The binder covered a stretch of strands on CsgC, a curli assembly protein from Pseudomonadaceae. This surface offered exposed backbone for strand pairing, along with several arginines. The structures and outcomes described here were computed, not measured, with each mutation's effect inferred from a model's assessment of the interface.

Target sequence: MVLAALLASASLQLQPLGPGQADLRLCFEPASPAIRYELLVTAQGPAGQTRSRQRGIADRPCPVHNRLDLAPESQVKARLRWWVDGVEQEEVHTETSLQPRPL

Starting binder: MESPLRRYTFIVRYRGRILQTVTIPTVAEEVEFEVEYRLGGRIVRARFVARREDITERDIRIIIDLD

Here is the predicted structure of the unmutated complex.
Amino acid sequence: MVLAALLASASLQLQPLGPGQADLRLCFEPASPAIRYELLVTAQGPAGQTRSRQRGIADRPCPVHNRLDLAPESQVKARLRWWVDGVEQEEVHTETSLQPRPL
Amino acid sequence: MESPLRRYTFIVRYRGRILQTVTIPTVAEEVEFEVEYRLGGRIVRARFVARREDITERDIRIIIDLD
Repeated sequence: MVLAALLASASLQLQPLGPGQADLRLCFEPASPAIRYELLVTAQGPAGQTRSRQRGIADRPCPVHNRLDLAPESQVKARLRWWVDGVEQEEVHTETSLQPRPL
Repeated sequence: MESPLRRYTFIVRYRGRILQTVTIPTVAEEVEFEVEYRLGGRIVRARFVARREDITERDIRIIIDLD
């Protein structure tokens, strides 16, 4: 039995959209200002990398929606740290490799 | 009330050429964007931090020149 009112869950979805493109979405159920998050996204390409870090509260169900337009064949890794009333929850990870651009 | 949505567009540029674009529509209180590129024989790094309270525009473009 799951007591959803006593538990929070996080969803971190990373979806390739086409050559060099990806959609990343962070959602919480339920949304609550008691939920704090830190989302780290690393995009590693042949010439270098980018890293973004976003911090906030889950005052809406899906507080983060990234659109990445990156070098072809980039590796994208997303790592979520999150807290409910200051208690750290299990880290969530996801990753993907983006498609090469057509010639 | 829900926090206002901001759309950050980070454009990484070197010698007039766009290397990457990252668009982040988010309600985050703080967004940090960092790059590290190997350009010739050197490592070039840049970092940008934005706090939502300091931003009034809904769409924000940040150009990160590595020159």

At the outset, the binder's second strand paired with the target's H65, R67 and D69, while its third ran along the target's A47 to R55. Each round mutated the working design, meaning the best one so far, and was compared with it.

Round 1 made Q20A in the second strand, where the glutamine had hydrogen-bonded to the target's T50 and rested against L70. The modelled interaction got stronger, and A20 entered the working design. The alanine only grazed the target's T50, D69 and L70, while the binder's Y37 settled against T50. A small side chain may have let the chains fit more closely, outweighing the lost hydrogen bond.

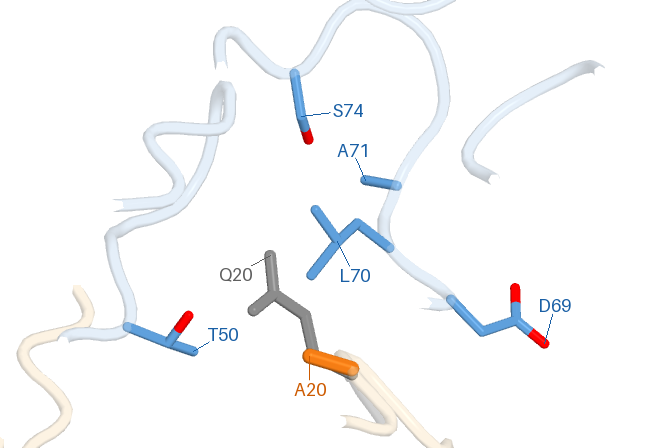
Q20A beside the target's T50, D69 and L70, with the old side chain gray, the new one orange and target residues blue. Here and below, any dashes link polar atoms that lie close in one sampled model; a bond that most other predictions lack is treated as absent in the text.

Round 2 combined E2P/I24L/V35P. The binder's E2, in a loop, had formed a salt bridge with the target's R60; I24, in the second strand, had touched N66; and V35, in the third, had touched T50. Predicted binding was about the same, and the mutations were dropped. P2 lay against R60 without the salt bridge, L24 kept the N66 contact, and P35 only brushed Q49 and T50. These changes may each have been minor, or may have offset one another.

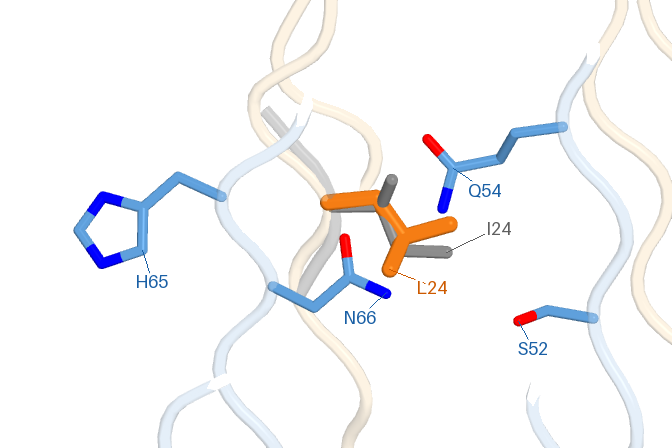
I24L near the target's S52, Q54, H65 and N66.

Round 3 tried A20E at the alanine that skimmed the target's T50, D69 and L70. The modelled interface deteriorated, so alanine stayed. The glutamate leaned on L70 but found no charged partner. Its greater length, or its negative charge near the target's D69, could explain the loss.

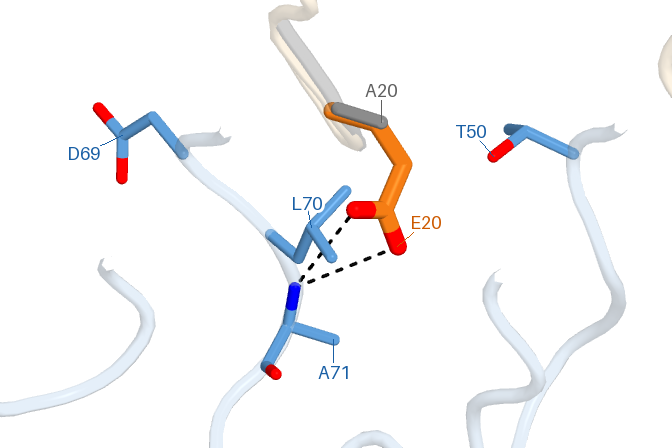
A20E with the target's T50, D69, L70 and A71.

In round 4, E32A shortened a third-strand residue whose backbone paired with the target's R53. By the model, binding was about as likely as before, and E32 was retained. Alanine preserved the backbone bond, which apparently sufficed here, although the binder's R47 now lay near the similarly charged R53.

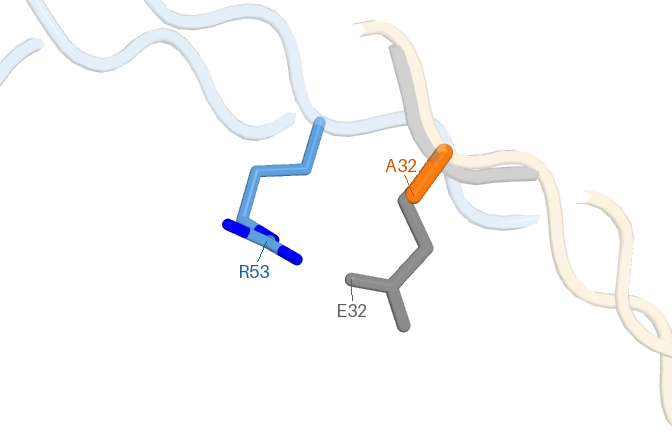
E32A opposite the target's R53.

Round 5 introduced M1L at the binder's N-terminus, which had only faint contact with the target's D59. The modelled interaction held steady, and the mutation was set aside. Leucine was just as marginal, as might be expected at a chain end.

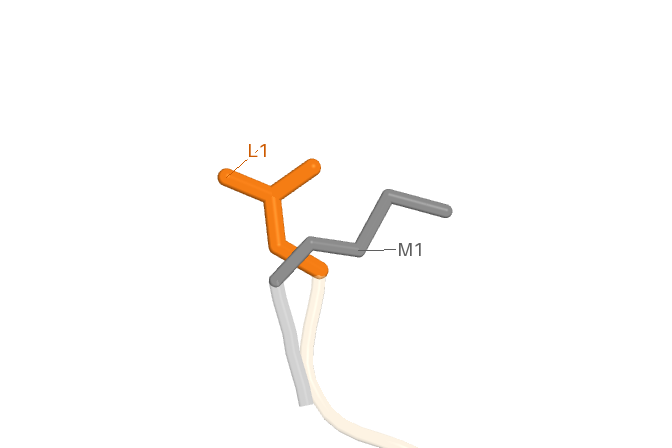
M1L, with no target residue close enough to be drawn.

Round 6 tested L19H in the second strand, where leucine had grazed the target's L70 and A71. Predicted binding hardly moved, and leucine remained. Histidine brushed the target's A47 and A71, suggesting that this position was too peripheral for its polarity to matter much.

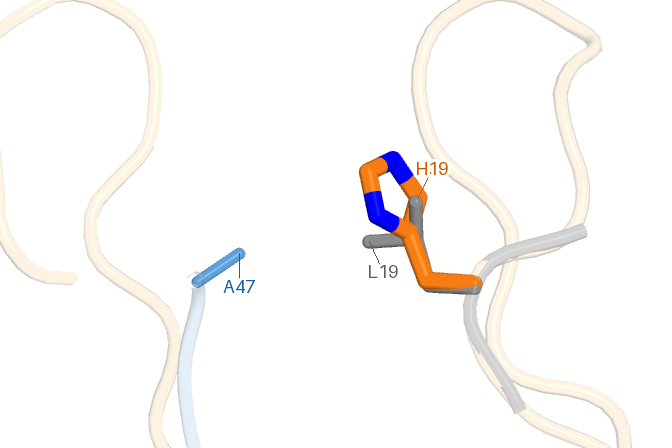
L19H near the target's A47.

Round 7 placed I60P in a binder loop that had no consistent contact with the target. The design was predicted to bind more tightly, and P60 was carried forward. Proline made no steady contact either, but the interface shifted. The binder's L5 met the target's R60 and P63, and its T26 hydrogen-bonded to the target's Y37, while its E29 and E30 lost their backbone bonds to R55. Proline restricts backbone motion and may have acted through the binder's shape, though the contacts did not establish a cause.

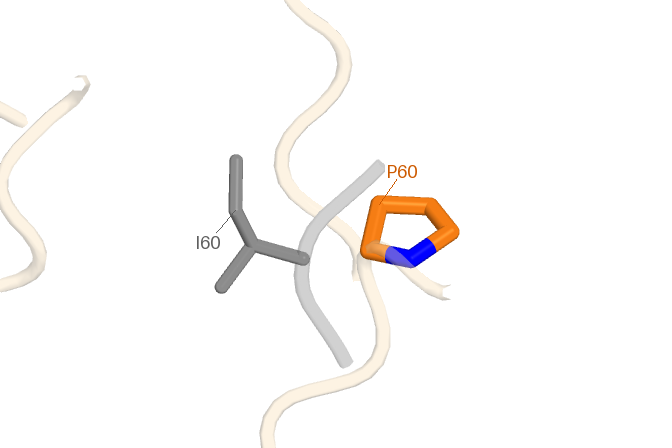
I60P, with no target residue near enough to be shown.

Round 8 reversed a third-strand charge with E36R, where the backbone had paired with the target's Q49. The modelled interaction got weaker, and the mutation was not kept. Arginine held the same backbone bond. Elsewhere, the binder's E29 and E30 paired with R55 again, while the recently gained L5 and T26 contacts disappeared. Nothing at position 36 itself explained the decline.

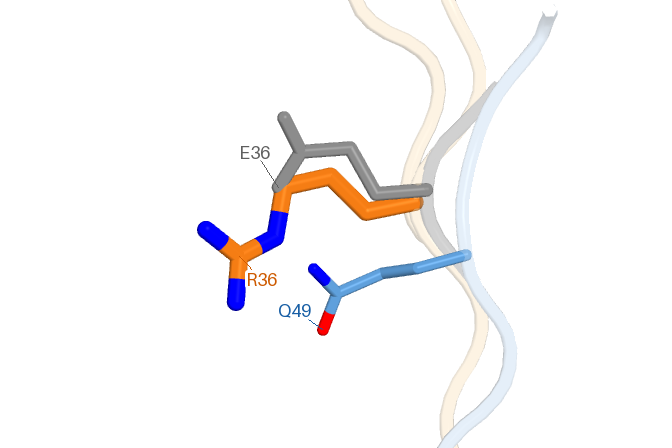
E36R beside the target's Q49.

Round 9 took E2P alone, replacing a glutamate that touched the target's D59 and formed a salt bridge with R60. The modelled interface neither improved nor deteriorated appreciably, so E2 stayed. Proline kept only the D59 contact, implying that this salt bridge was dispensable.

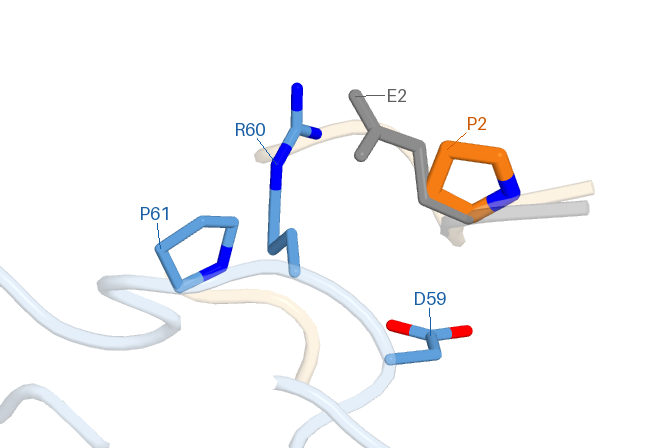
E2P with the target's D59, R60 and P61.

Round 10 repeated E32A on a working design that now carried P60. Here the glutamate lay along the target's R53 and formed a salt bridge with it, in addition to the backbone bond. The mutant was predicted to bind far more weakly and was discarded. Only the backbone bond survived at this position, and the binder's L5 and V22 lost their contacts, although its E29 gained some. The contrast with round 4 suggests that the glutamate mattered once its side chain was closely engaged with R53. A mutation tolerated in one background can be costly in another.

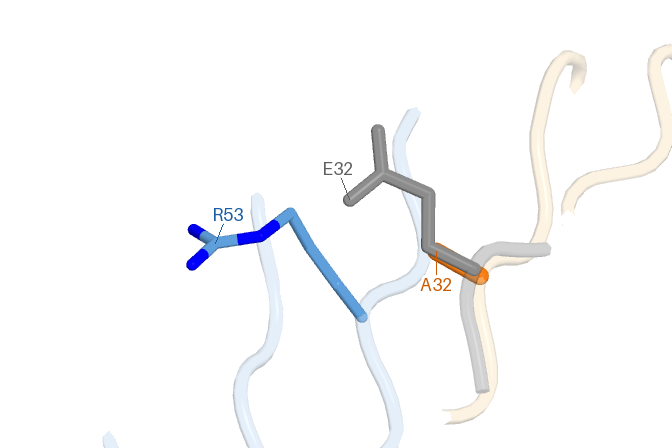
E32A and the target's R53.

Round 11 restored the original glutamine with A20Q, replacing alanine's light contacts with the target's T50, D69 and L70. Binding became much less likely, by the model, and A20 was kept. Glutamine touched L70 without recovering its hydrogen bond to T50, and the binder's V22 came away from the target's L68. Since neutral glutamine and charged glutamate had both done worse than alanine, size seemed the likelier problem.

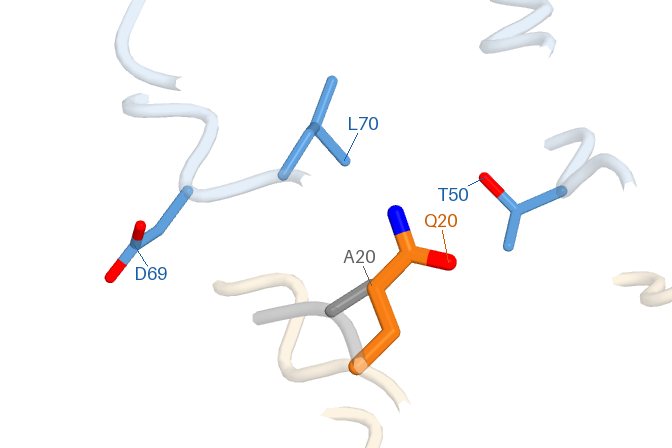
A20Q next to the target's T50, D69 and L70.

Round 12 brought together P25I/V27S/E36R. The binder's P25, in the second strand, had paired with and rested on the target's H65. V27, in the following loop, had touched the target's Y37, R60 and P63, and E36 had paired with Q49. The modelled interface improved, and all three mutations joined the working design. Each new residue kept its backbone bond, to H65, P63 and Q49 respectively, although the side-chain contacts at 25 and 27 were lost. The binder's I24 gained contact with the target's Q54, its T26 with V64, and its E29 formed a salt bridge with the target's R36. Isoleucine suits a strand better than proline, which may have helped, but no single mutation could be credited. E36R alone had been unfavorable.

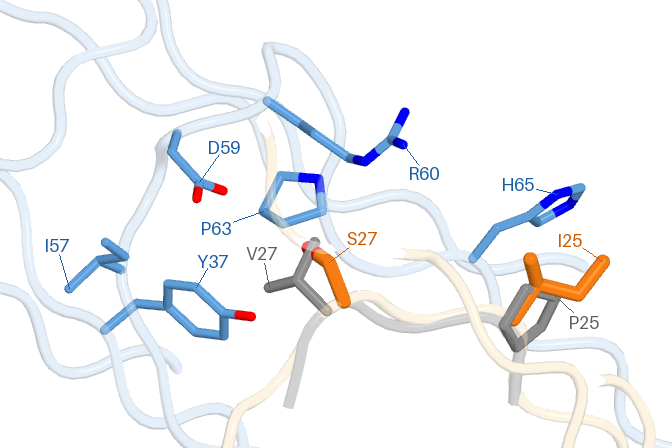
V27S and P25I among the target's Y37, R60, P63 and H65.

Round 13 examined I24L by itself, at a side chain lying against the target's Q54 and N66. The predicted strength of binding was essentially unchanged, and isoleucine stayed. Leucine reached both residues, while the binder's T26 traded contacts with P63 and V64 for Q54. The site appeared to accept either of these similarly sized hydrophobic residues.

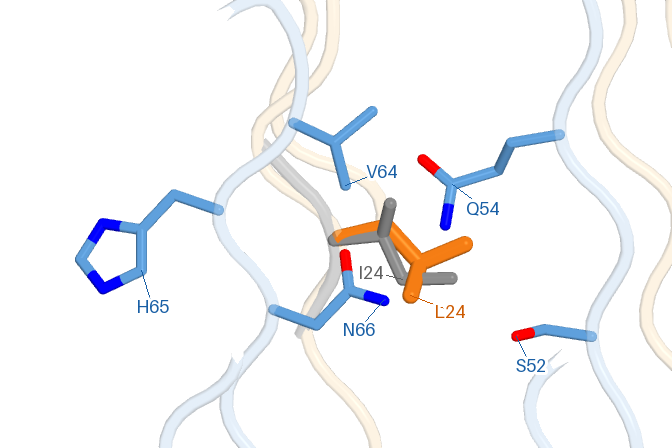
I24L facing the target's Q54, V64 and N66.

Round 14 used M1G to remove the terminal side chain that skimmed the target's D59. The model showed no clear difference, and methionine remained. Glycine approached D59 just as loosely, so the side chain here probably contributed little.

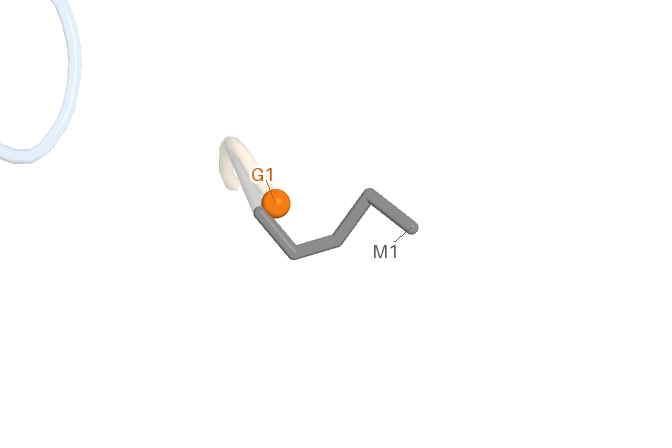
M1G, with no target residue within drawing range.

Round 15 applied L5M/A20R/E29M. The binder's loop residue L5 had touched the target's R60, and A20 had grazed T50, D69 and L70. E29, in the third strand, had paired with R55, touched G56 and formed a salt bridge with the target's R36. The design was predicted to bind more weakly, and none of the mutations was adopted. M5 still met R60, while R20 reached L70 and A71 and the binder's Y37 left T50. M29 added contact with I57 but gave up the salt bridge. Bulk at 20 and the missing charge at 29 were both plausible causes, which this round could not separate.

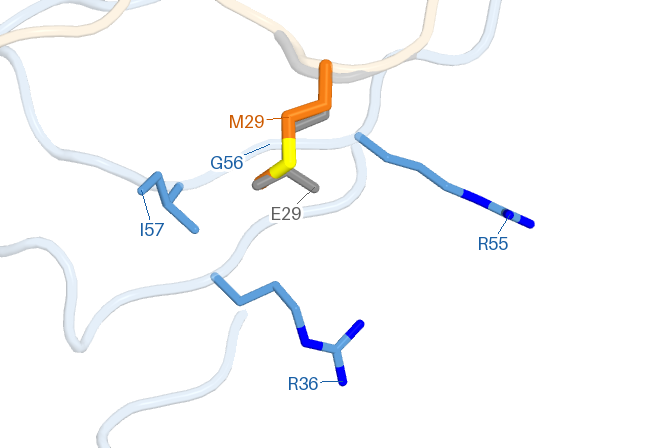
E29M with the target's R36, R55, G56 and I57.

Round 16 made I24L/S27T/R36E. The binder's I24 had contacted the target's Q54 and N66, while S27 and R36 had bonded through their backbones to P63 and Q49. The modelled interaction stayed about level, leaving the working design as it was. L24 also reached the target's S52, T27 hydrogen-bonded to the target's Y37 and touched R60 and P63, and E36 kept the Q49 pairing. The binder's T26 lost its hold on P63 and V64, so gains and losses may have balanced.

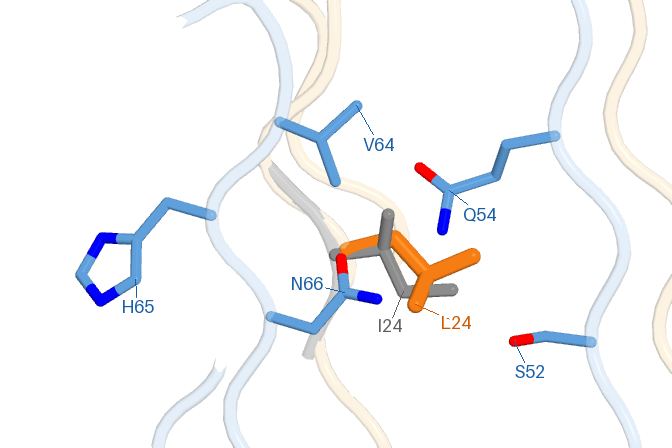
I24L alongside the target's S52, Q54 and N66.

The best design overall came from round 12 and carried Q20A/P25I/V27S/E36R/I60P. It was predicted to bind far more tightly than the starting binder, with a confidently modelled interface.

Final binder: MESPLRRYTFIVRYRGRILATVTIITSAEEVEFEVRYRLGGRIVRARFVARREDITERDPRIIIDLD

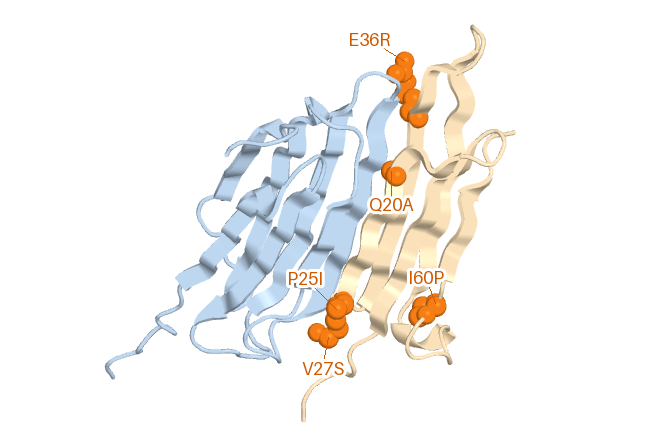
The whole final complex, with the target pale blue, the binder pale orange and side chains that differ from the start as orange spheres.

For this target, the predictions favor a binder that pairs backbone to backbone along two edges. Binder positions 21, 23, 25 and 27 met the target's D69, R67, H65 and P63, while positions 29, 30, 32, 34, 36 and 38 ran from its R55 to A47. Glutamates at 29, 30, 32 and 34 complemented the target's R36, R55, R53 and R51, though only E32 was tested alone. Hydrophobic binder residues supplied further contact: V22 against L68, isoleucine or leucine at 24 against Q54 and N66, and F33, V35 and Y37 around T50.

The predictions also favor a small alanine at 20 and proline at 60, away from the interface. I25, S27 and R36 were favored only as a set, and binder positions 1, 2 and 19 tolerated the substitutions tried. The changes to avoid, by the model, are a long side chain at 20, E36R without its companion mutations, and removal of the glutamate at 32 when it is engaged with the target's R53.